Engineer: What is the target?

Analyst: A bacterial 8-oxo-dGTP diphosphatase. The site is a helical patch with adjoining loop and strand residues. All structures and binding effects here are computed, not measured.

Engineer: The target sequence is: MKQIQVAAGIIEENNKVLICQRHQAGEMPLKWEFPGGKIEPKETGPECLQRELWEELSIQASVGRLVSHTRHVYERHGSVAIEVHLFFYQIENYIGEMENNVFEQIRWVSRRELIRYDFLEADLDVVGMLFNGHI

The starting design, a 94-residue minibinder, is: QKALDDSKLSDDTLTLIFDYVMELRKVAKENGVDPDKLQREFTSALRSADLTPADFSDFVSRLADRYKGINEDVFQHFKKFQSDLSDLFKKENQ

Backbone model:
Amino acid sequence: MKQIQVAAGIIEENNKVLICQRHQAGEMPLKWEFPGGKIEPKETGPECLQRELWEELSIQASVGRLVSHTRHVYERHGSVAIEVHLFFYQIENYIGEMENNVFEQIRWVSRRELIRYDFLEADLDVVGMLFNGHI
Amino acid sequence: QKALDDSKLSDDTLTLIFDYVMELRKVAKENGVDPDKLQREFTSALRSADLTPADFSDFVSRLADRYKGINEDVFQHFKKFQSDLSDLFKKENQ
Repeated sequence: MKQIQVAAGIIEENNKVLICQRHQAGEMPLKWEFPGGKIEPKETGPECLQRELWEELSIQASVGRLVSHTRHVYERHGSVAIEVHLFFYQIENYIGEMENNVFEQIRWVSRRELIRYDFLEADLDVVGMLFNGHI
Repeated sequence: QKALDDSKLSDDTLTLIFDYVMELRKVAKENGVDPDKLQREFTSALRSADLTPADFSDFVSRLADRYKGINEDVFQHFKKFQSDLSDLFKKENQ
């Protein structure tokens, strides 16, 4: 089974969490997720997240503690299954004016509002932790 | 920008709904029902800021009826949820 590592950021400001909608063109279109991306060779999760948040949102982020590590298996017809390890980090702060460079849309929502959004299945454990106040 | 600050559903009700939807996804998968489609029904219903307990109960009843006579396990799971909601709403009206 092929393994992929992903870093994602939990950005909270004024009691709201940033959530991002995947583009209409692409895999799992219009699903909601937390911003981040695939960890490249020779970079750490925090380094990946700093790079991805700059690319996706034009911010320079200070990456904090790891708040969750989850695993999700994607099975494809006639293809090797892919195991994705998702590493969720709290973002302590950031510099810059946030811009949406890649997503269909981005939104700031309260933790209780998360129940209203159609998240990727792989993100649902973290969504639950945020919703219930466990992290 | 819409917020859930003035939701007519209590925090306890929102927690019950969230836990139910997670379990519903498991039941749906086991019975060949699209779990993403079912979750989307709930997320769509919950977008209304004025959603009352009665409105939500009606939504759940209509969604459950879709499976009556078609997928008994999914239907019975909805019946359980309806009972739990009813008990919670009665308790909250005391």

What is the expected binding outcome of D36F?

Analyst: Probably greatly diminished binding. Binder Asp36, in helix 2, forms a salt bridge with target Lys31. Phenylalanine cannot pair with that charge, which may be why the variant has no reliable pose.

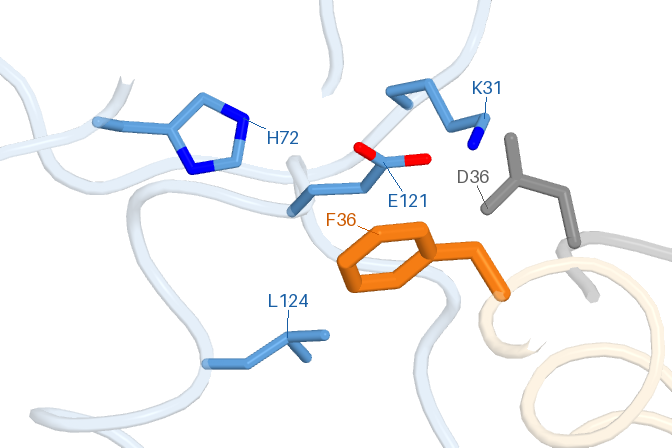
D36F near target Lys31, Glu121 and Leu124, with the old side chain gray, the new one orange and target residues blue. In every panel, a dashed line is a polar contact in that particular model; the discussion ignores those that don't recur across predictions.

Engineer: Would K2R, D11E and L14Y together change binding from the running best?

Analyst: Yes, it is predicted to be much weaker. In binder helix 1, Glu11 keeps the salt bridge to target Arg112 but loses Asp11's backbone hydrogen bond, and binder Thr15 loses its bond to that arginine too. Tyr14 gains contacts with target Ile115, Phe131 and Arg116, while position 2 stays clear. Disturbing the bonds around Arg112 may outweigh those gains.

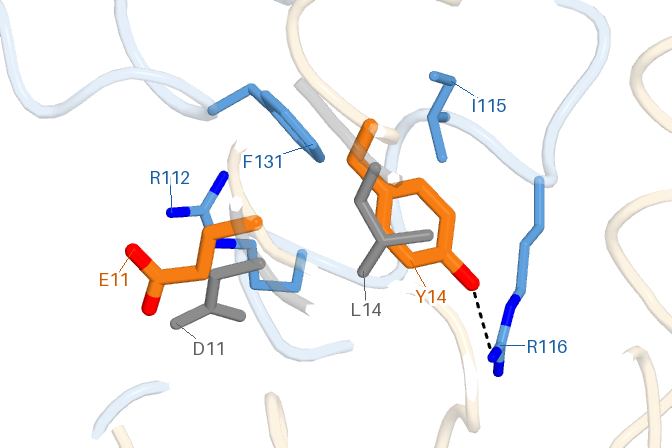
L14Y and D11E with target Arg112, Ile115, Arg116 and Phe131.

Engineer: Does F18W help or hurt?

Analyst: It helps greatly in the prediction and becomes the running best. Both rings, projecting from binder helix 1, rest against target Ile115, Val127, Gly128 and Phe131. The larger indole probably covers this hydrophobic surface more fully, with room left by glycine's lack of a side chain.

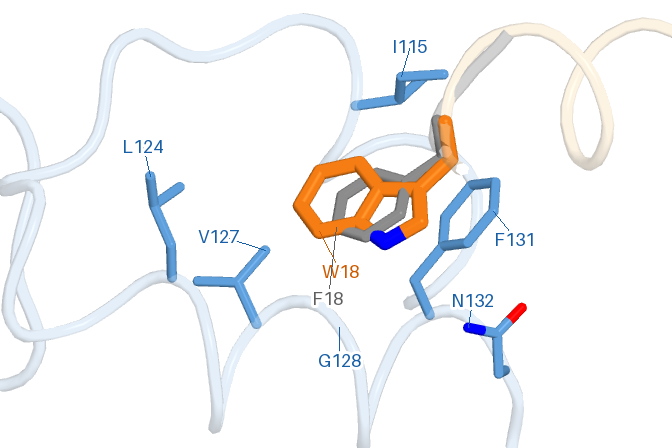
F18W with target Ile115, Val127, Gly128 and Phe131.

Engineer: Is S7Y with L14Y and Q39H a gain, a loss or neutral?

Analyst: Neutral, as modelled, so it is not kept. Binder Tyr14 and His39 settle against target Ile115 and Leu124 respectively, which their predecessors only graze. Tyr7, in a binder loop, finds no lasting partner. Extra contact need not improve a design.

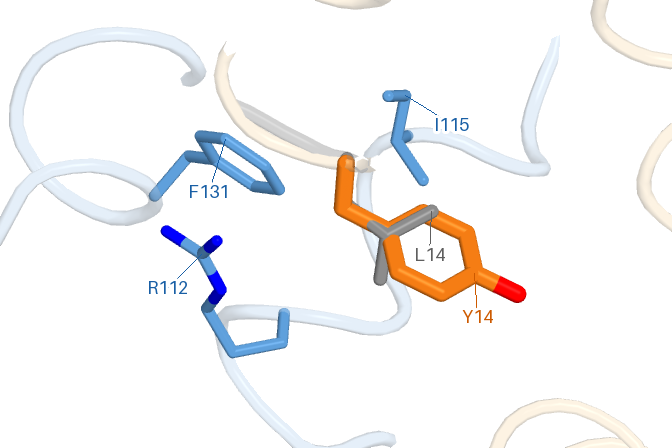
L14Y with target Arg112, Ile115 and Phe131.

Engineer: What should we expect from E92L?

Analyst: Probably unchanged binding, and the running best stays. Position 92 lies in binder helix 4, where neither side chain engages the target.

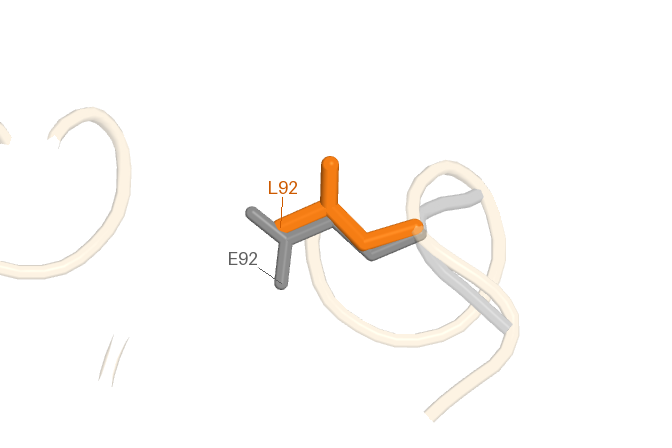
E92L, with no target residue close enough to draw.

Engineer: Would R40K make the binder bind any differently?

Analyst: Essentially no differently, by prediction, so Arg40 stays. In binder helix 2, it forms a salt bridge with target Asp118 but sits near the like charge of target Lys31. Lysine simply rests against Asp118, so losing an attraction and a repulsion may cancel out.

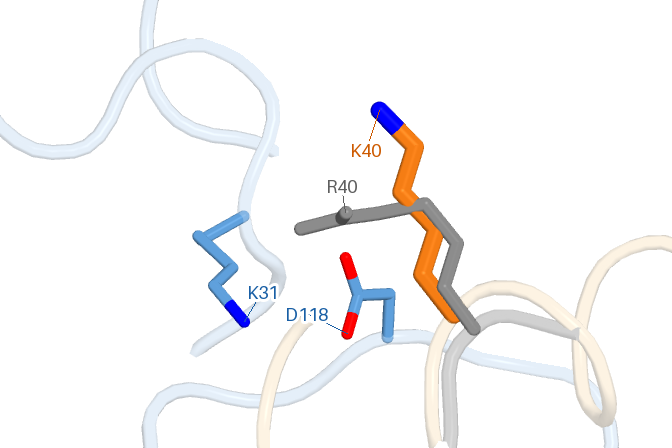
R40K with target Lys31 and Asp118.

Engineer: Do D5K, L14A and L46M help or hurt?

Analyst: They hurt predicted binding badly. Binder Leu46, in helix 2, lies against target Ile115, whereas Met46 has no stable contact. Lys5 removes a like-charge pairing with target Glu113, and Ala14 touches target Arg112 and Phe131. The binder shifts, gaining loop contacts but losing the hydrogen bonds from its Asp11 and Thr15 to Arg112. No single replacement can be blamed.

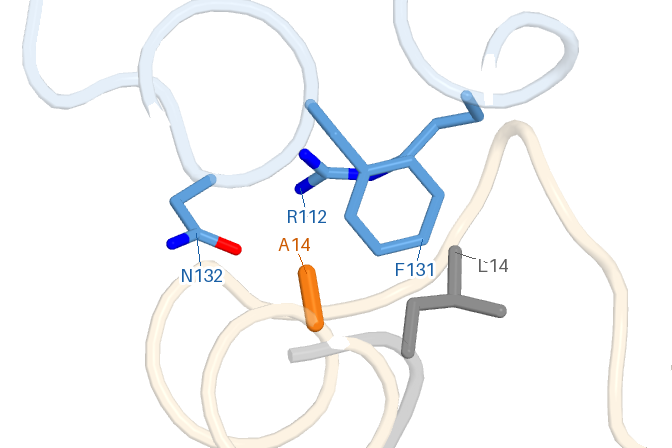
L14A with target Arg112, Phe131 and Asn132, the old binder overlaid on the new pose.

Engineer: How would you label D5N with D11G and R25Q?

Analyst: A large predicted loss, with no dependable pose. Asn5 removes a charge near target Glu113, but the other replacements give up helix 1 salt bridges, from binder Asp11 to target Arg112 and binder Arg25 to target Glu121. Glycine may also loosen the helix.

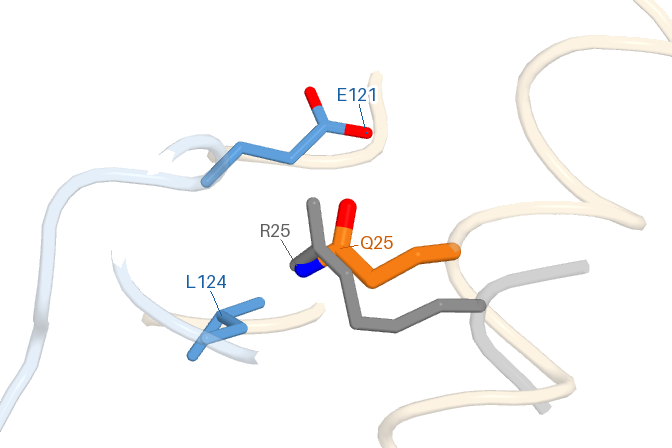
R25Q with target Glu121 and Leu124.

Engineer: What is the expected outcome of R47E?

Analyst: Probably far weaker binding. Binder Arg47, in helix 2, lies near target Arg107, so reversing its charge looks attractive. Yet Glu47 only brushes target Arg116, and binder Thr15 loses its hydrogen bond to target Arg112. The contacts do not fully explain the drop.

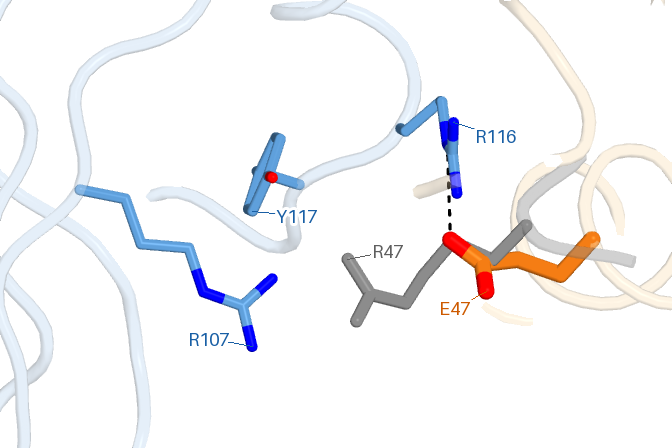
R47E with target Arg107, Arg116 and Tyr117.

Engineer: Would L4F, W18F and E72K alter binding?

Analyst: Yes, it is computed to be much weaker. Binder Phe4 loses the loop's packing and backbone hydrogen bond to target Arg116, and Lys72 makes no steady contact. Phe18 keeps tryptophan's partners but undoes the earlier gain, which probably accounts for much of the loss.

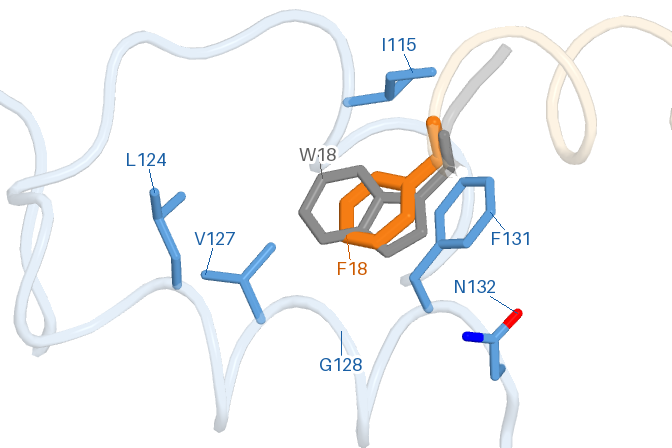
W18F with target Ile115, Val127, Gly128 and Phe131.

Engineer: Do W18R, D36H and Q39E help or hurt?

Analyst: They hurt severely in the model, which finds no convincing pose. Binder Arg18 puts a charge where tryptophan meets hydrophobic surface, His36 gives up the acid paired with target Lys31, and Glu39 adds a charge near target Leu124. Any of these could contribute.

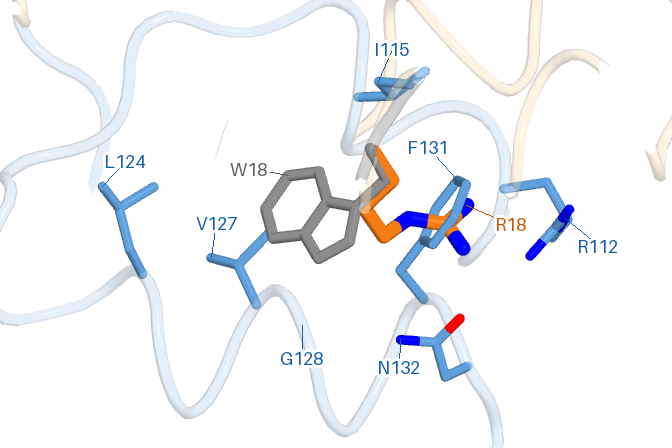
W18R with target Ile115, Val127, Gly128 and Phe131, the variant overlaid on the earlier pose.

Engineer: Gain, loss or neutral for R25M?

Analyst: A large predicted loss. Binder Met25 retains arginine's packing against target Leu124 but not its salt bridge to target Glu121. The bridge from binder Arg40 to target Asp118 also goes, although binder Gln39 gains contacts with target Lys31 and Asp118. Position 25 seems to need positive charge as well as length.

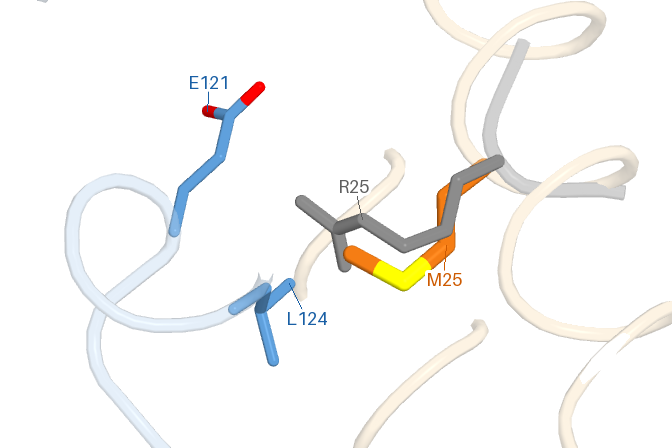
R25M with target Glu121 and Leu124.

Engineer: What do you expect from T15D, Y20M and L38I?

Analyst: Probably improved binding, and all three enter the running best. In binder helix 1, Asp15 turns threonine's hydrogen bond with target Arg112 into a salt bridge. Positions 20 and 38 have no lasting target contact before or after, while binder Arg40 and Leu46 gain packing on target Asp118 and Arg116 respectively. The new charge pair is a plausible cause, but it is not tested alone.

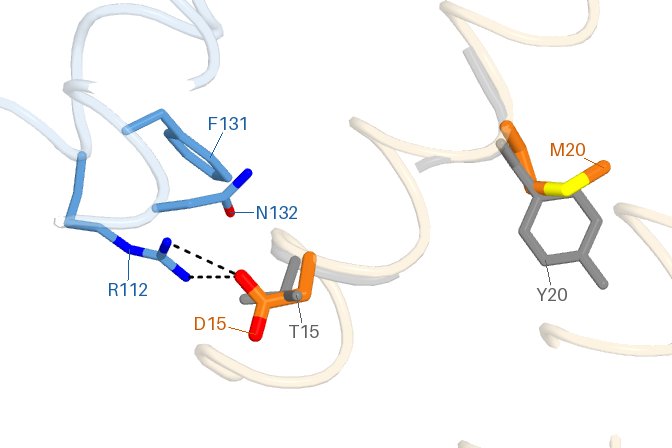
T15D and Y20M with target Arg112, Phe131 and Asn132.

Engineer: Would L46R bind any differently?

Analyst: Yes, far more weakly by prediction, without a trustworthy pose. Binder Leu46 nestles against target Ile115 and Arg116, with a backbone hydrogen bond to the latter. A long, positive side chain probably suits neither neighbor.

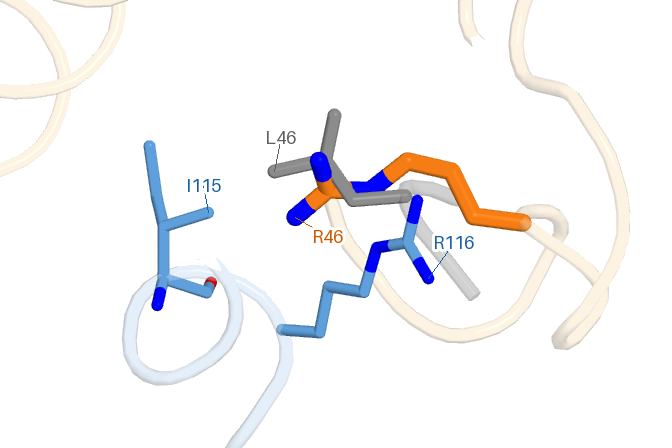
L46R with target Ile115 and Arg116, the variant overlaid on the earlier pose.

Engineer: Do D15Y, D36Y and L46M help or hurt?

Analyst: They are predicted to hurt greatly, and the pose is uncertain. The tyrosines remove the binder acids paired with target Arg112 and Lys31, while methionine replaces the leucine against target Ile115. Their separate effects are unresolved.

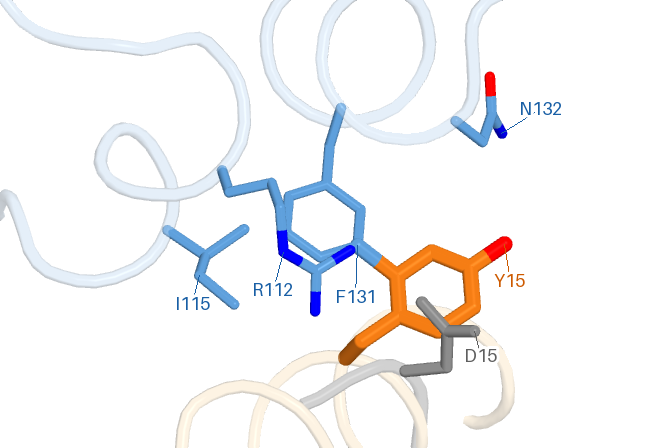
D15Y with target Arg112, Ile115, Phe131 and Asn132.

Engineer: How would you label T43W?

Analyst: A large modelled loss. Binder Thr43, in helix 2, fits against target Arg116, Tyr117 and Asp118. Tryptophan trades Arg116 for target Ile115, and binder Arg40 and Leu46 lose their packing on Asp118 and Arg116. Its bulk probably keeps the helix from sitting closely.

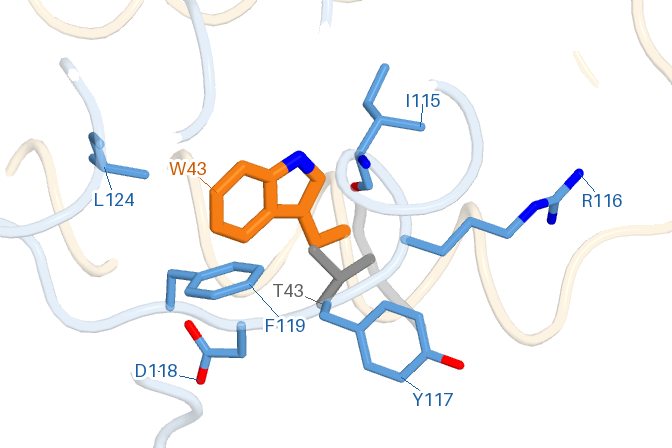
T43W with target Ile115, Arg116, Tyr117 and Asp118.

Engineer: What is the expected outcome of L4V?

Analyst: Probably unchanged binding, so Leu4 stays. The shorter valine loses the binder loop's contact with target Glu113, suggesting that this contact contributes little.

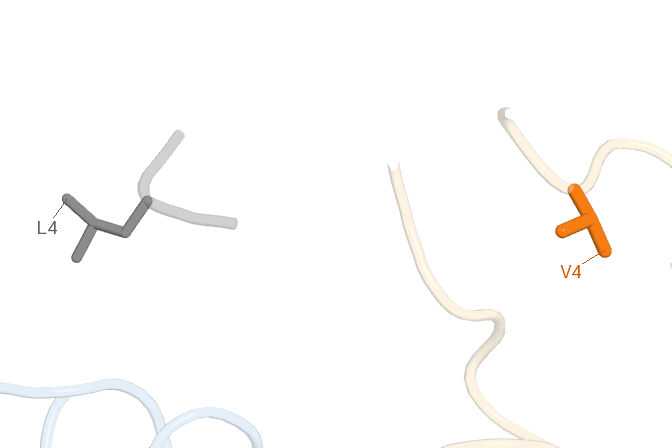
L4V, the old binder overlaid on the new pose, with no target residue close enough to draw.

Engineer: Which design is best overall?

Analyst: The one carrying F18W, T15D, Y20M and L38I. It is predicted to bind far better than the start, with a confidently modelled interface.

Its sequence is: QKALDDSKLSDDTLDLIWDMVMELRKVAKENGVDPDKIQREFTSALRSADLTPADFSDFVSRLADRYKGINEDVFQHFKKFQSDLSDLFKKENQ

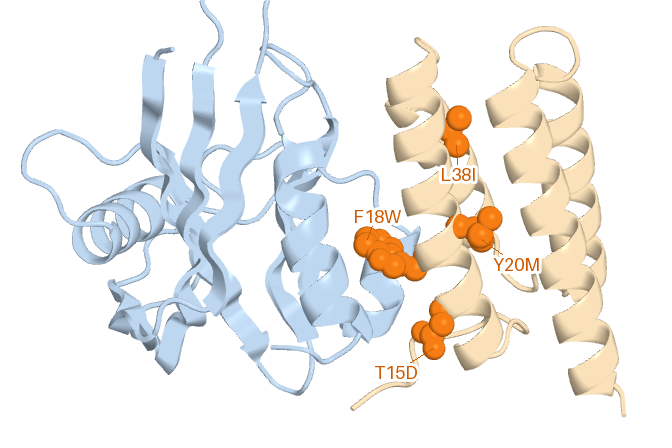
The final complex, target pale blue and binder pale orange, with side chains that differ from the start as orange spheres.

Engineer: What does this target want from a binder?

Analyst: The predictions favor tryptophan at binder position 18, over target Ile115, Val127, Gly128 and Phe131. Around it they favor complementary charges: binder Arg25 for target Glu121, binder Asp36 for target Lys31 and, on evidence from combined replacements, binder Asp11 and Asp15 for target Arg112. Along target residues 115 to 118, they favor the binder's small Thr43, hydrophobic Leu46 and Arg47.

Binder positions 4, 40 and 92 tolerate the single replacements tried. The predictions argue against removing the charges at 25 and 36, adding bulk at 43, putting positive charge at 46 or reversing the charge at 47.